Scientist: What surface does this minibinder cover on its target, a bacterial nucleoside 2-deoxyribosyltransferase?

The target sequence is: MAKVYLIGSLRNPEVPKVANKIRELGFEVFDDWHAAGPEADDKWRDYEKLRGRTYRDALEGFAAEHVYQFDLRHLDSSDITILYLPAGKSGHLELGYAIGKGKKGYILLDDPERWDVMYKFAHGVFHNFEELIEEMRKVKNEFIQG

The 68-residue starting binder is: QSMKEIIELIIELFKKAVAEKEKENGSVSGDEMWAIAFEVMMKFEKQGLSEEDIEIIFDRFSEFINER

Co-folded model of the target and the binder:
């Protein structure tokens, strides 16, 4: 069963709905990326600052390594990465990493104010959910049959 | 309290807070579990944990979180 790493904002109630629709197509969906996302990053910063550590020292530390390896495990084990915008810098790095490793990477967005030509790097940029779902149906057949 | 006892208390409080979050929300994400881990560690900042003790604690956090 193909695995999807779904990146989206914790504050976007549409992200869980998108995840569930992709699951209905027969994909396994990891939408738990939020665990080592913005909230964990904020608490990691607060903890390290309480210990008197700079960002430089903290990024080299055991805590950061554990959180980083958690995200990396799930990203590496997935077959497809979907960036559901708006999302932060970390989501963009994760998408770029996945595409660079030869995996399918997609962007889902709605009428963006800022136009980013580098989004052409993605294997598809979709402007509504139905376009994404149509692509997911095509890709599913590729993973099952080759 | 020995440092070993403090470490076990930290892990117990972490697991309890995770279980409470899961009960409240029906699920608990990795982001929430790591946030809880850091919150617990901040509560114990003054206990004199060495870098080696901190590494042990984070290994234990990772074992729990990664196995879920």
């Amino acid at each position: 069963m193909a695995k999807v790493y779904l990146i989206g904002s914790l504050r976007n109630p549409e992200v869980p709905k998108v995840a569930n629709k992709i699951r209905e197509l027969g994909f396994e969906v990891f939408d738990d990326w939020h665990a080592a996302g913005p909230e964990a990053d904020d608490k990691w910063r607060d903890y390290e600052k309480l210990r008197g550590r700079t960002y430089r020292d903290a990024l080299e530390g055991f805590a950061a390594e554990h959180v980083y390896q958690f995200d990396l495990r799930h990203l590496d084990s997935s077959d497809i990465t979907i960036l559901y915008l708006p999302a932060g810098k970390s989501g963009h790095l994760e998408l770029g990493y996945a595409i660079g490793k030869g995996k399918k990477g997609y962007i889902l967005l709605d009428d963006p104010e800022r136009w980013d030509v580098m989004y052409k790097f993605a294997h598809g940029v979709f402007h509504n959910f139905e376009e994404l779902i149509e692509e997911m149906r095509k890709v599913k057949n590729e993973f099952i049959q080759g | 309290q020995s440092m070993k006892e403090i470490i076990e208390l930290i892990i117990e409080l972490f697991k309890k807070a995770v279980a409470e979050k899961e009960k409240e929300n029906g699920s608990v994400s990795g982001d929430e579990m790591w946030a809880i881990a850091f919150e617990v560690m901040m509560k114990f900042e003054k206990q004199g944990l060495s870098e080696e003790d901190i590494e042990i604690i984070f290994d234990r956090f990772s074992e729990f979180i990664n196995e879920r």

Colleague: Mostly a helical face, where the target's W44, Y47, L50, F62, V67 and F70 lie among charged side chains such as E39, K43 and R51, beside a loop running from W33 to G37. The binder covers it with its second and third helices. All structures and binding changes here are computed predictions, with no laboratory measurement behind them.

Scientist: Each variant is compared with the parent, the best design so far. What does A35Y/F38Q/I65W do to the starting binder?

Colleague: The modelled interaction gets much weaker, with no reliable pose. In the parent, A35 sits against the target's E39 and K43, F38 nestles among its K43, W44, Y47, A63 and V67, and I65 meets its F70. A polar glutamine may suit that largely nonpolar pocket poorly, but the added bulk elsewhere could also matter.

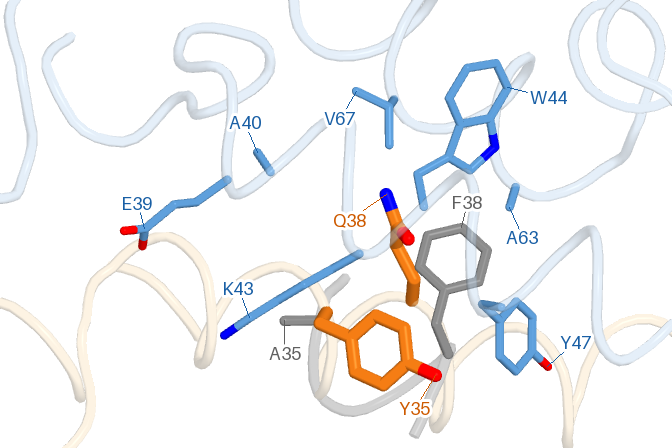
Binder mutations F38→Q and A35→Y near target E39, K43, W44 and Y47, with old side chains gray, new ones orange and target residues blue. Here and below, any dashes link polar atoms that lie close in one sampled model; some don't hold up in repeat predictions, and the text doesn't count them.

Scientist: What about F58→S, in the third helix?

Colleague: It is predicted to be severely damaging, and the binder's placement becomes uncertain. F58 rests on the target's Y47, A63 and H66. Serine is probably too small and polar to replace that ring.

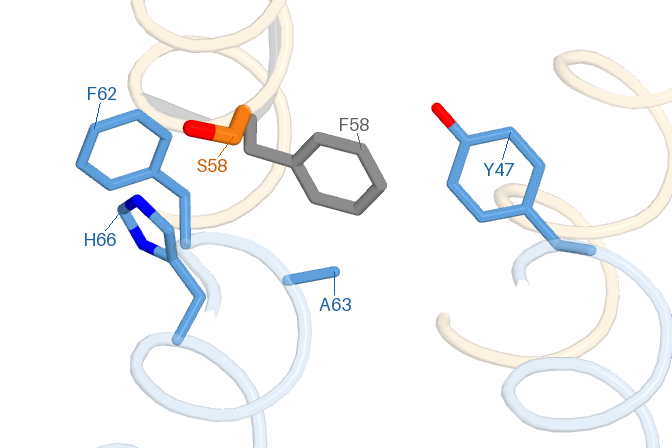
F58→S overlaid on the parent's pose, with target Y47, F62, A63 and H66.

Scientist: And A35Y/I54V/F58K?

Colleague: This underperforms badly in silico, again without a dependable pose. The binder's I54 only grazes the target's Y47 and R51, so I suspect the lysine replacing the ring at 58 or the bulky tyrosine at 35, though their effects cannot be separated.

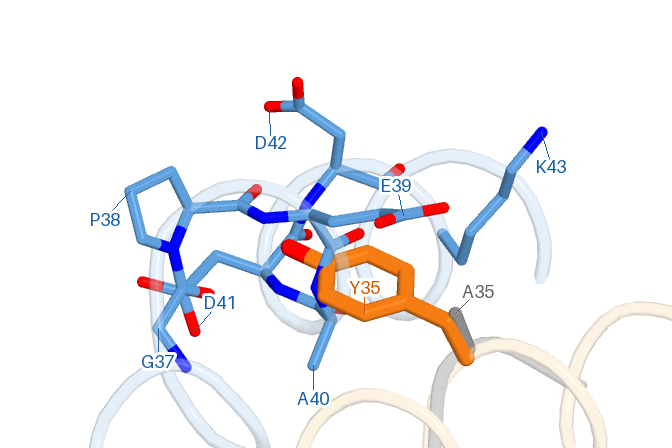
A35→Y overlaid on the parent's pose, near target E39, A40 and K43.

Scientist: How does M41→F fare in the second helix?

Colleague: The modelled interaction gets weaker. Phenylalanine touches the target's Y47 as methionine does, and binder N66 gains a hydrogen bond to target R73. However, binder E39 loses its salt bridge to target K43, and binder F58 leaves target H66. The rigid ring may displace neighbours that flexible methionine accommodates.

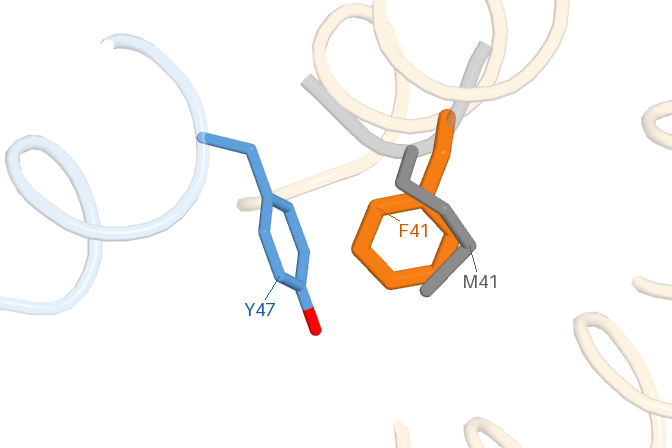
M41→F beside target Y47.

Scientist: What happens with F58R/D59Y/N66D?

Colleague: It is predicted to be very damaging, and no trustworthy pose emerges. The binder gives up both the F58 ring and the aspartate that hydrogen bonds to the target's H66, while N66 only brushes the target's F70 and R73. Losing F58 could be enough, judging by the serine variant.

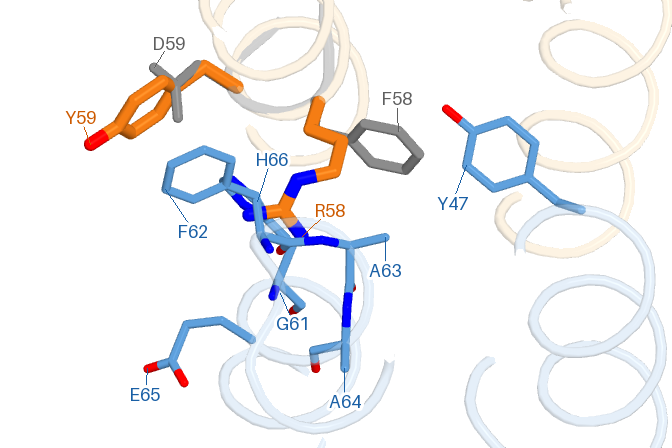
F58→R and D59→Y overlaid on the parent's pose, with target Y47, F62, A63 and H66.

Scientist: And G30→Y, at the start of the second helix?

Colleague: It is predicted to be tolerated, with little change, so the parent stays. Glycine hardly reaches the target, whereas tyrosine lies against target F30, H34, A35 and F70. Binder S29 also meets target W33, but binder S62 loses its hydrogen bond to target H66. The gains and losses may cancel.

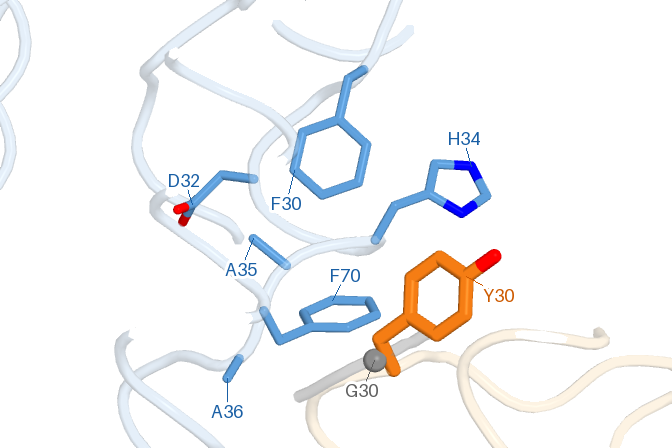
G30→Y among target F30, H34, A35 and F70.

Scientist: What does E39L/E51D/F58M give?

Colleague: A much weaker modelled interaction, with no settled pose. Leucine cannot keep the salt bridge to the target's K43, aspartate shortens the reach toward its R51, and methionine lacks the flat ring of F58. Any of these could contribute.

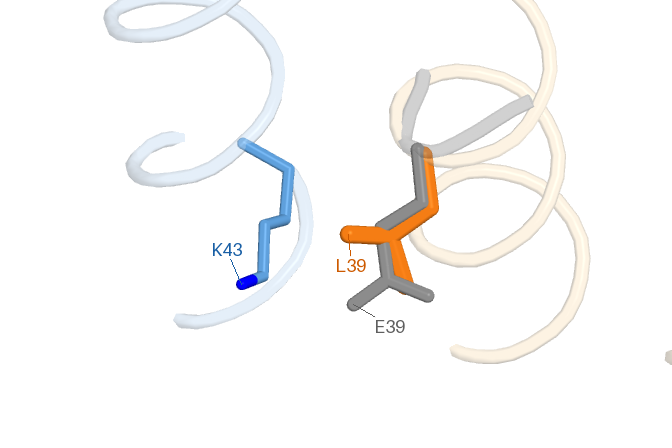
E39→L overlaid on the parent's pose, beside target K43.

Scientist: How about E32→W, in the second helix?

Colleague: It outperforms the parent by a wide margin in silico and becomes the new parent. The glutamate barely reaches the target's A35 and E39, while tryptophan packs against that E39. Nearby, binder S27 and S29 settle against target W33, and binder G30 forms a backbone hydrogen bond with it. Replacing a negative charge near an acidic residue with a broad ring plausibly helps this end of the helix sit against the loop.

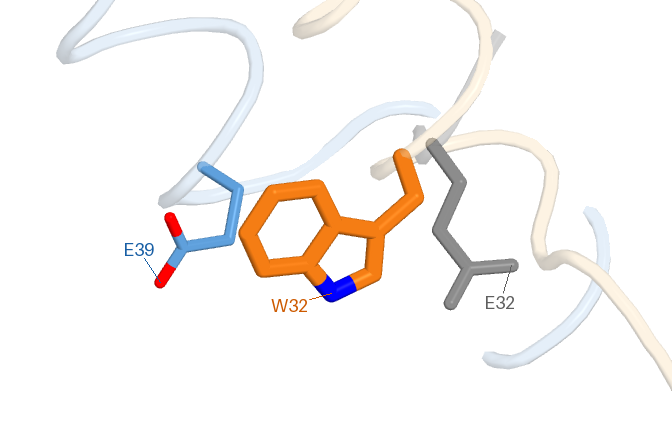
E32→W beside target E39.

Scientist: And W34→S, two residues along?

Colleague: The modelled interaction weakens sharply. W34 spans the target's A36, H66, V67 and F70, while serine only skims the surface. The backbone hydrogen bonds from binder G30 and D31 to target W33 and A35 also disappear. The large ring appears both to cover a nonpolar patch and to support the pairing with the loop.

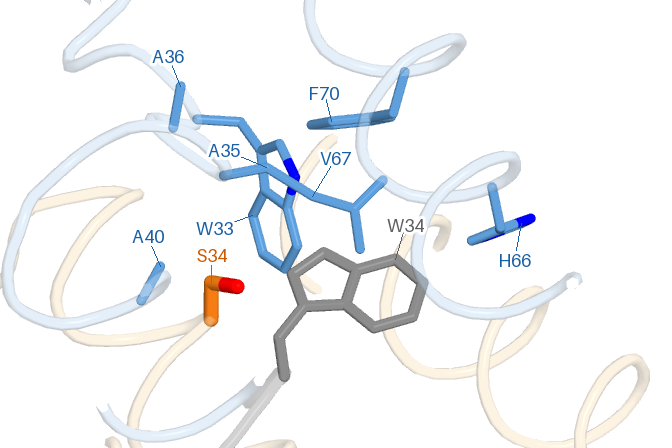
W34→S with target A36, H66, V67 and F70.

Scientist: What is predicted for S29M/F38Y/E39D?

Colleague: It underperforms heavily in silico. M29 still touches the target's W33, D39 keeps the salt bridge to its K43, and Y38 holds the phenylalanine's contacts apart from target A63. The added hydroxyl may be awkward in that pocket, but such similar contacts do not explain so large a drop.

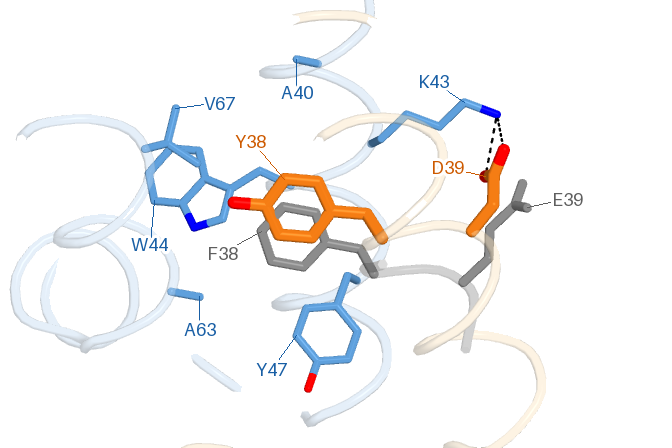
F38→Y and E39→D with target K43, W44, Y47, A63 and V67.

Scientist: What about E45→R, in the loop after the second helix?

Colleague: That is predicted to be strongly damaging. Both side chains touch the target's L50, but binder F58 loses contact with target Y47. A positive charge may be unwelcome so close to the target's R51.

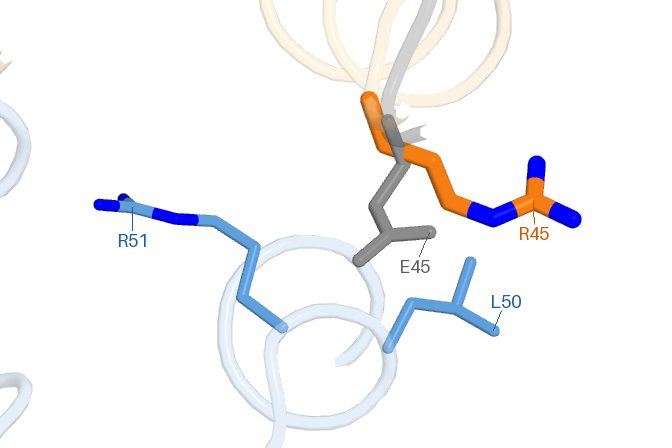
E45→R near target L50 and R51.

Scientist: And G30→S?

Colleague: The modelled interaction gets far weaker. Serine hydrogen bonds to the target's D32 and touches its F70, but the glycine's backbone bond to target W33 goes. So do the packing of binder S27 and S29 on W33 and the backbone bond from binder D31 to target A35. Tyrosine is tolerated here in the starting design, which lacks the bond to W33, so glycine may matter mainly once that pairing forms.

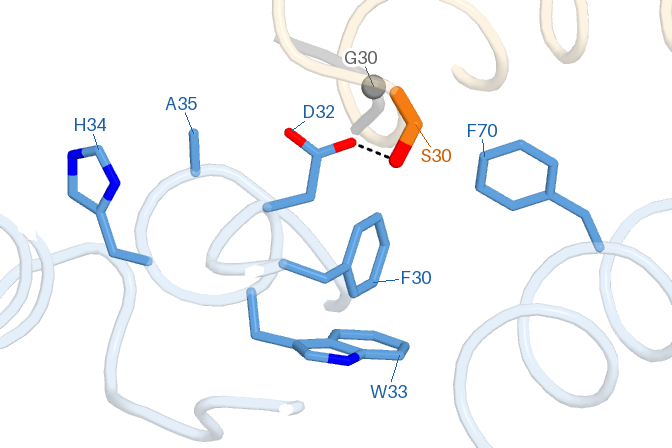
G30→S with target D32, W33, A35 and F70.

Scientist: How does I65→K do, late in the third helix?

Colleague: It underperforms by a long way in silico. Lysine keeps contact with the target's F70 and adds a hydrogen bond to the backbone of its H34. Meanwhile binder S27, F58 and N66 lose their links to target W33, Y47 and R73, respectively. Reaching for that bond may shift the binder, and a charge probably suits F70 less than a nonpolar group does.

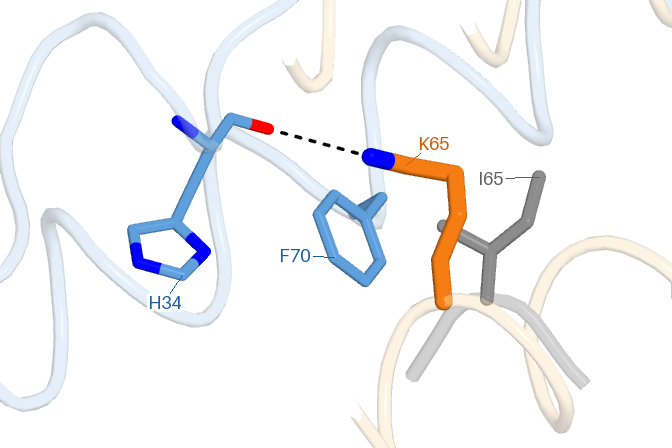
I65→K beside target H34 and F70.

Scientist: What comes of E45L/E55D/I65M?

Colleague: The modelled interaction gets stronger, so this is now the parent, with W32 retained. L45 extends the glutamate's contact with target L50 to Y47 and R51. D55 stays against target F62 and adds hydrogen bonding to H66, while binder D59 loses its bond to that histidine. M65 stays on target F70, and binder F58 slips off Y47. Broader nonpolar packing and a new partner for H66 are both plausible reasons, but no mutation can be credited individually.

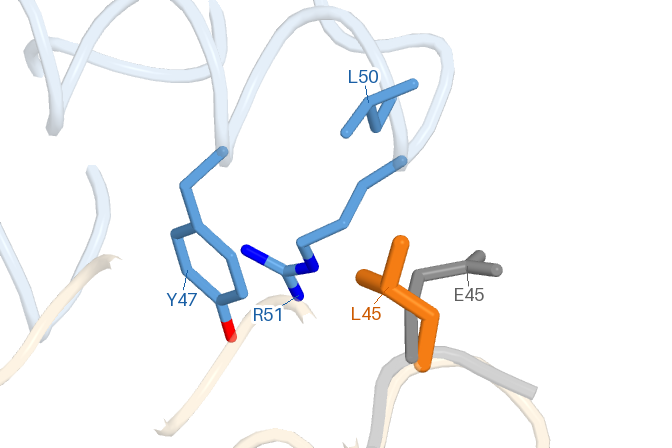
E45→L with target Y47, L50 and R51.

Scientist: And G30S/W32E/S62I?

Colleague: It is predicted to be highly damaging, and the binder adopts a different pose. S30 trades the backbone bond to target W33 for contacts with Y47 and E48. Residue 32 leaves target E39, and residue 62 moves from the fringe of target H66 and F70 to K43 and Y47. Removing both G30 and W32 probably releases the loop, though isoleucine may play a part.

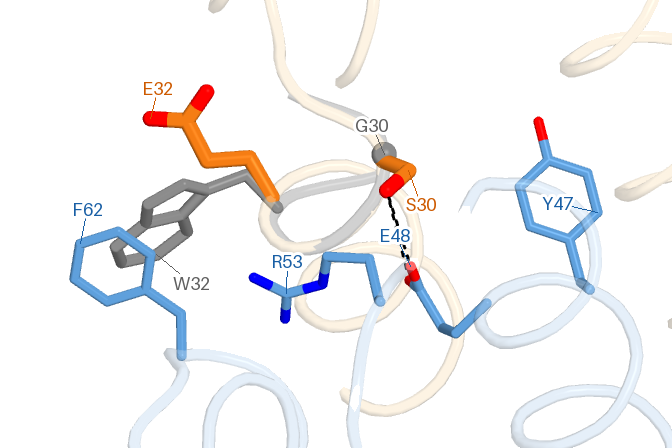
G30→S and W32→E with the parent overlaid on the variant's pose, near target Y47, E48, R53 and F62.

Scientist: What does M42→I do in the second helix?

Colleague: It underperforms in silico. Isoleucine meets the same target residues as methionine, D46, Y47 and L50, yet binder S27 loses target W33 and binder W34 loses target A40. Branching close to the backbone may fit this helix less well, although the contacts offer no clear explanation.

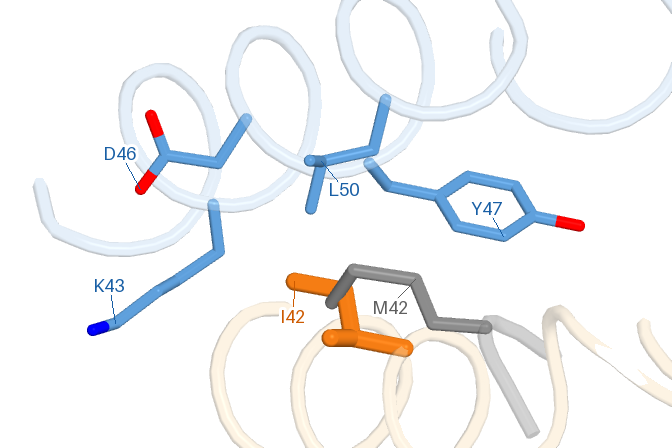
M42→I with target D46, Y47 and L50.

Scientist: How about S29N/A35I/F58Y?

Colleague: The modelled interaction gets weaker. N29 moves from the target's W33 to its D32, I35 adds target A40 to the alanine's contacts, and Y58 reaches target Y47 as well as A63 and H66. Despite the extra packing, binder G30 and D31 lose their backbone bonds to target W33 and A35. That may be the cost, but which mutation causes it is unclear.

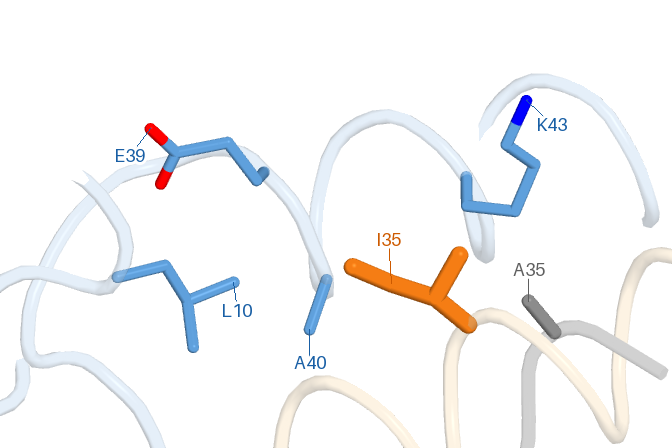
A35→I near target E39, A40 and K43.

Scientist: And A35→Q by itself?

Colleague: It is predicted to be very damaging. Glutamine keeps the contacts with target E39 and K43, adds A40 and hydrogen bonds to the backbone of P38. Yet binder G30 and D31 again lose their backbone bonds to the loop. Every variant with a larger residue here underperforms, suggesting that alanine lets the helix approach closely.

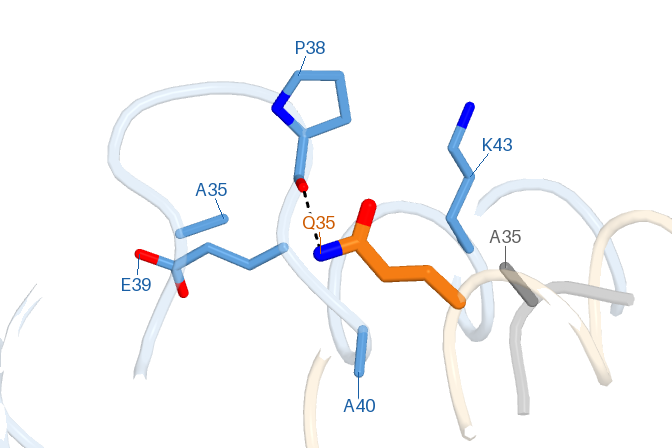
A35→Q with target P38, E39, A40 and K43.

Scientist: What about D31H/W32E/M42I?

Colleague: This underperforms in silico. D31 hydrogen bonds to the backbone of the target's G37, E39 and A40, as an aspartate can at the start of a helix, whereas histidine only brushes the area. E32 has no lasting target contact, and I42 keeps the methionine's partners. M42→I is unfavourable alone, so the cost of the other mutations is uncertain.

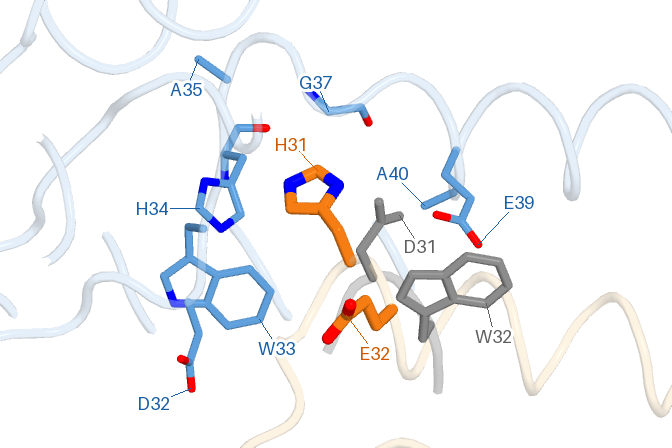
D31→H and W32→E near target W33, A35, G37, E39 and A40.

Scientist: Which design comes out best overall?

Colleague: The one carrying E32W/E45L/E55D/I65M. Its modelled interaction is much stronger than the starting design's, and its interface is predicted with confidence.

Its sequence is: QSMKEIIELIIELFKKAVAEKEKENGSVSGDWMWAIAFEVMMKFLKQGLSEEDIDIIFDRFSEFMNER

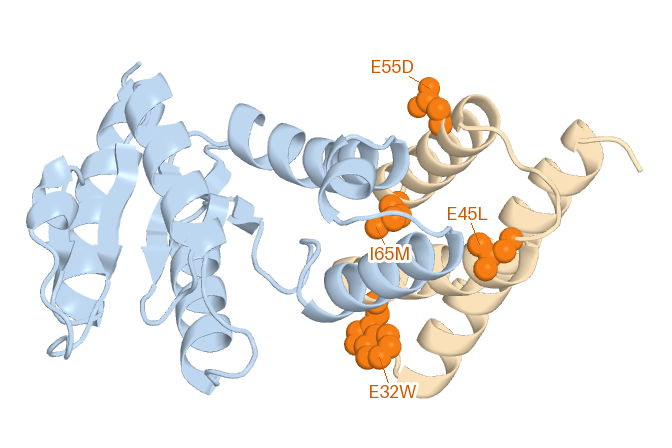
The final complex, with the target pale blue, the binder pale orange and the side chains that differ from the start as orange spheres.

Scientist: So what does this target want from a binder?

Colleague: The predictions favor a close fit to the target's W33 to G37 loop, with binder G30 and D31 making backbone hydrogen bonds, tryptophan at 32 against target E39, and a small alanine at 35. On the helical face, they favor aromatic side chains: W34 over target V67 and F70, F38 beside W44 and Y47, and F58 against A63 and H66, though F38 is only ever changed alongside other residues.

Flexible methionines suit binder positions 41 and 42. The best design also has nonpolar residues at 45 and 65, and acidic ones at 39, 51 and 55 facing the target's K43, R51 and H66. The predictions argue against shrinking W34 or F58, enlarging A35, placing positive charges at 45 or 65, and gaining a side-chain hydrogen bond at the expense of the backbone pairing with the loop.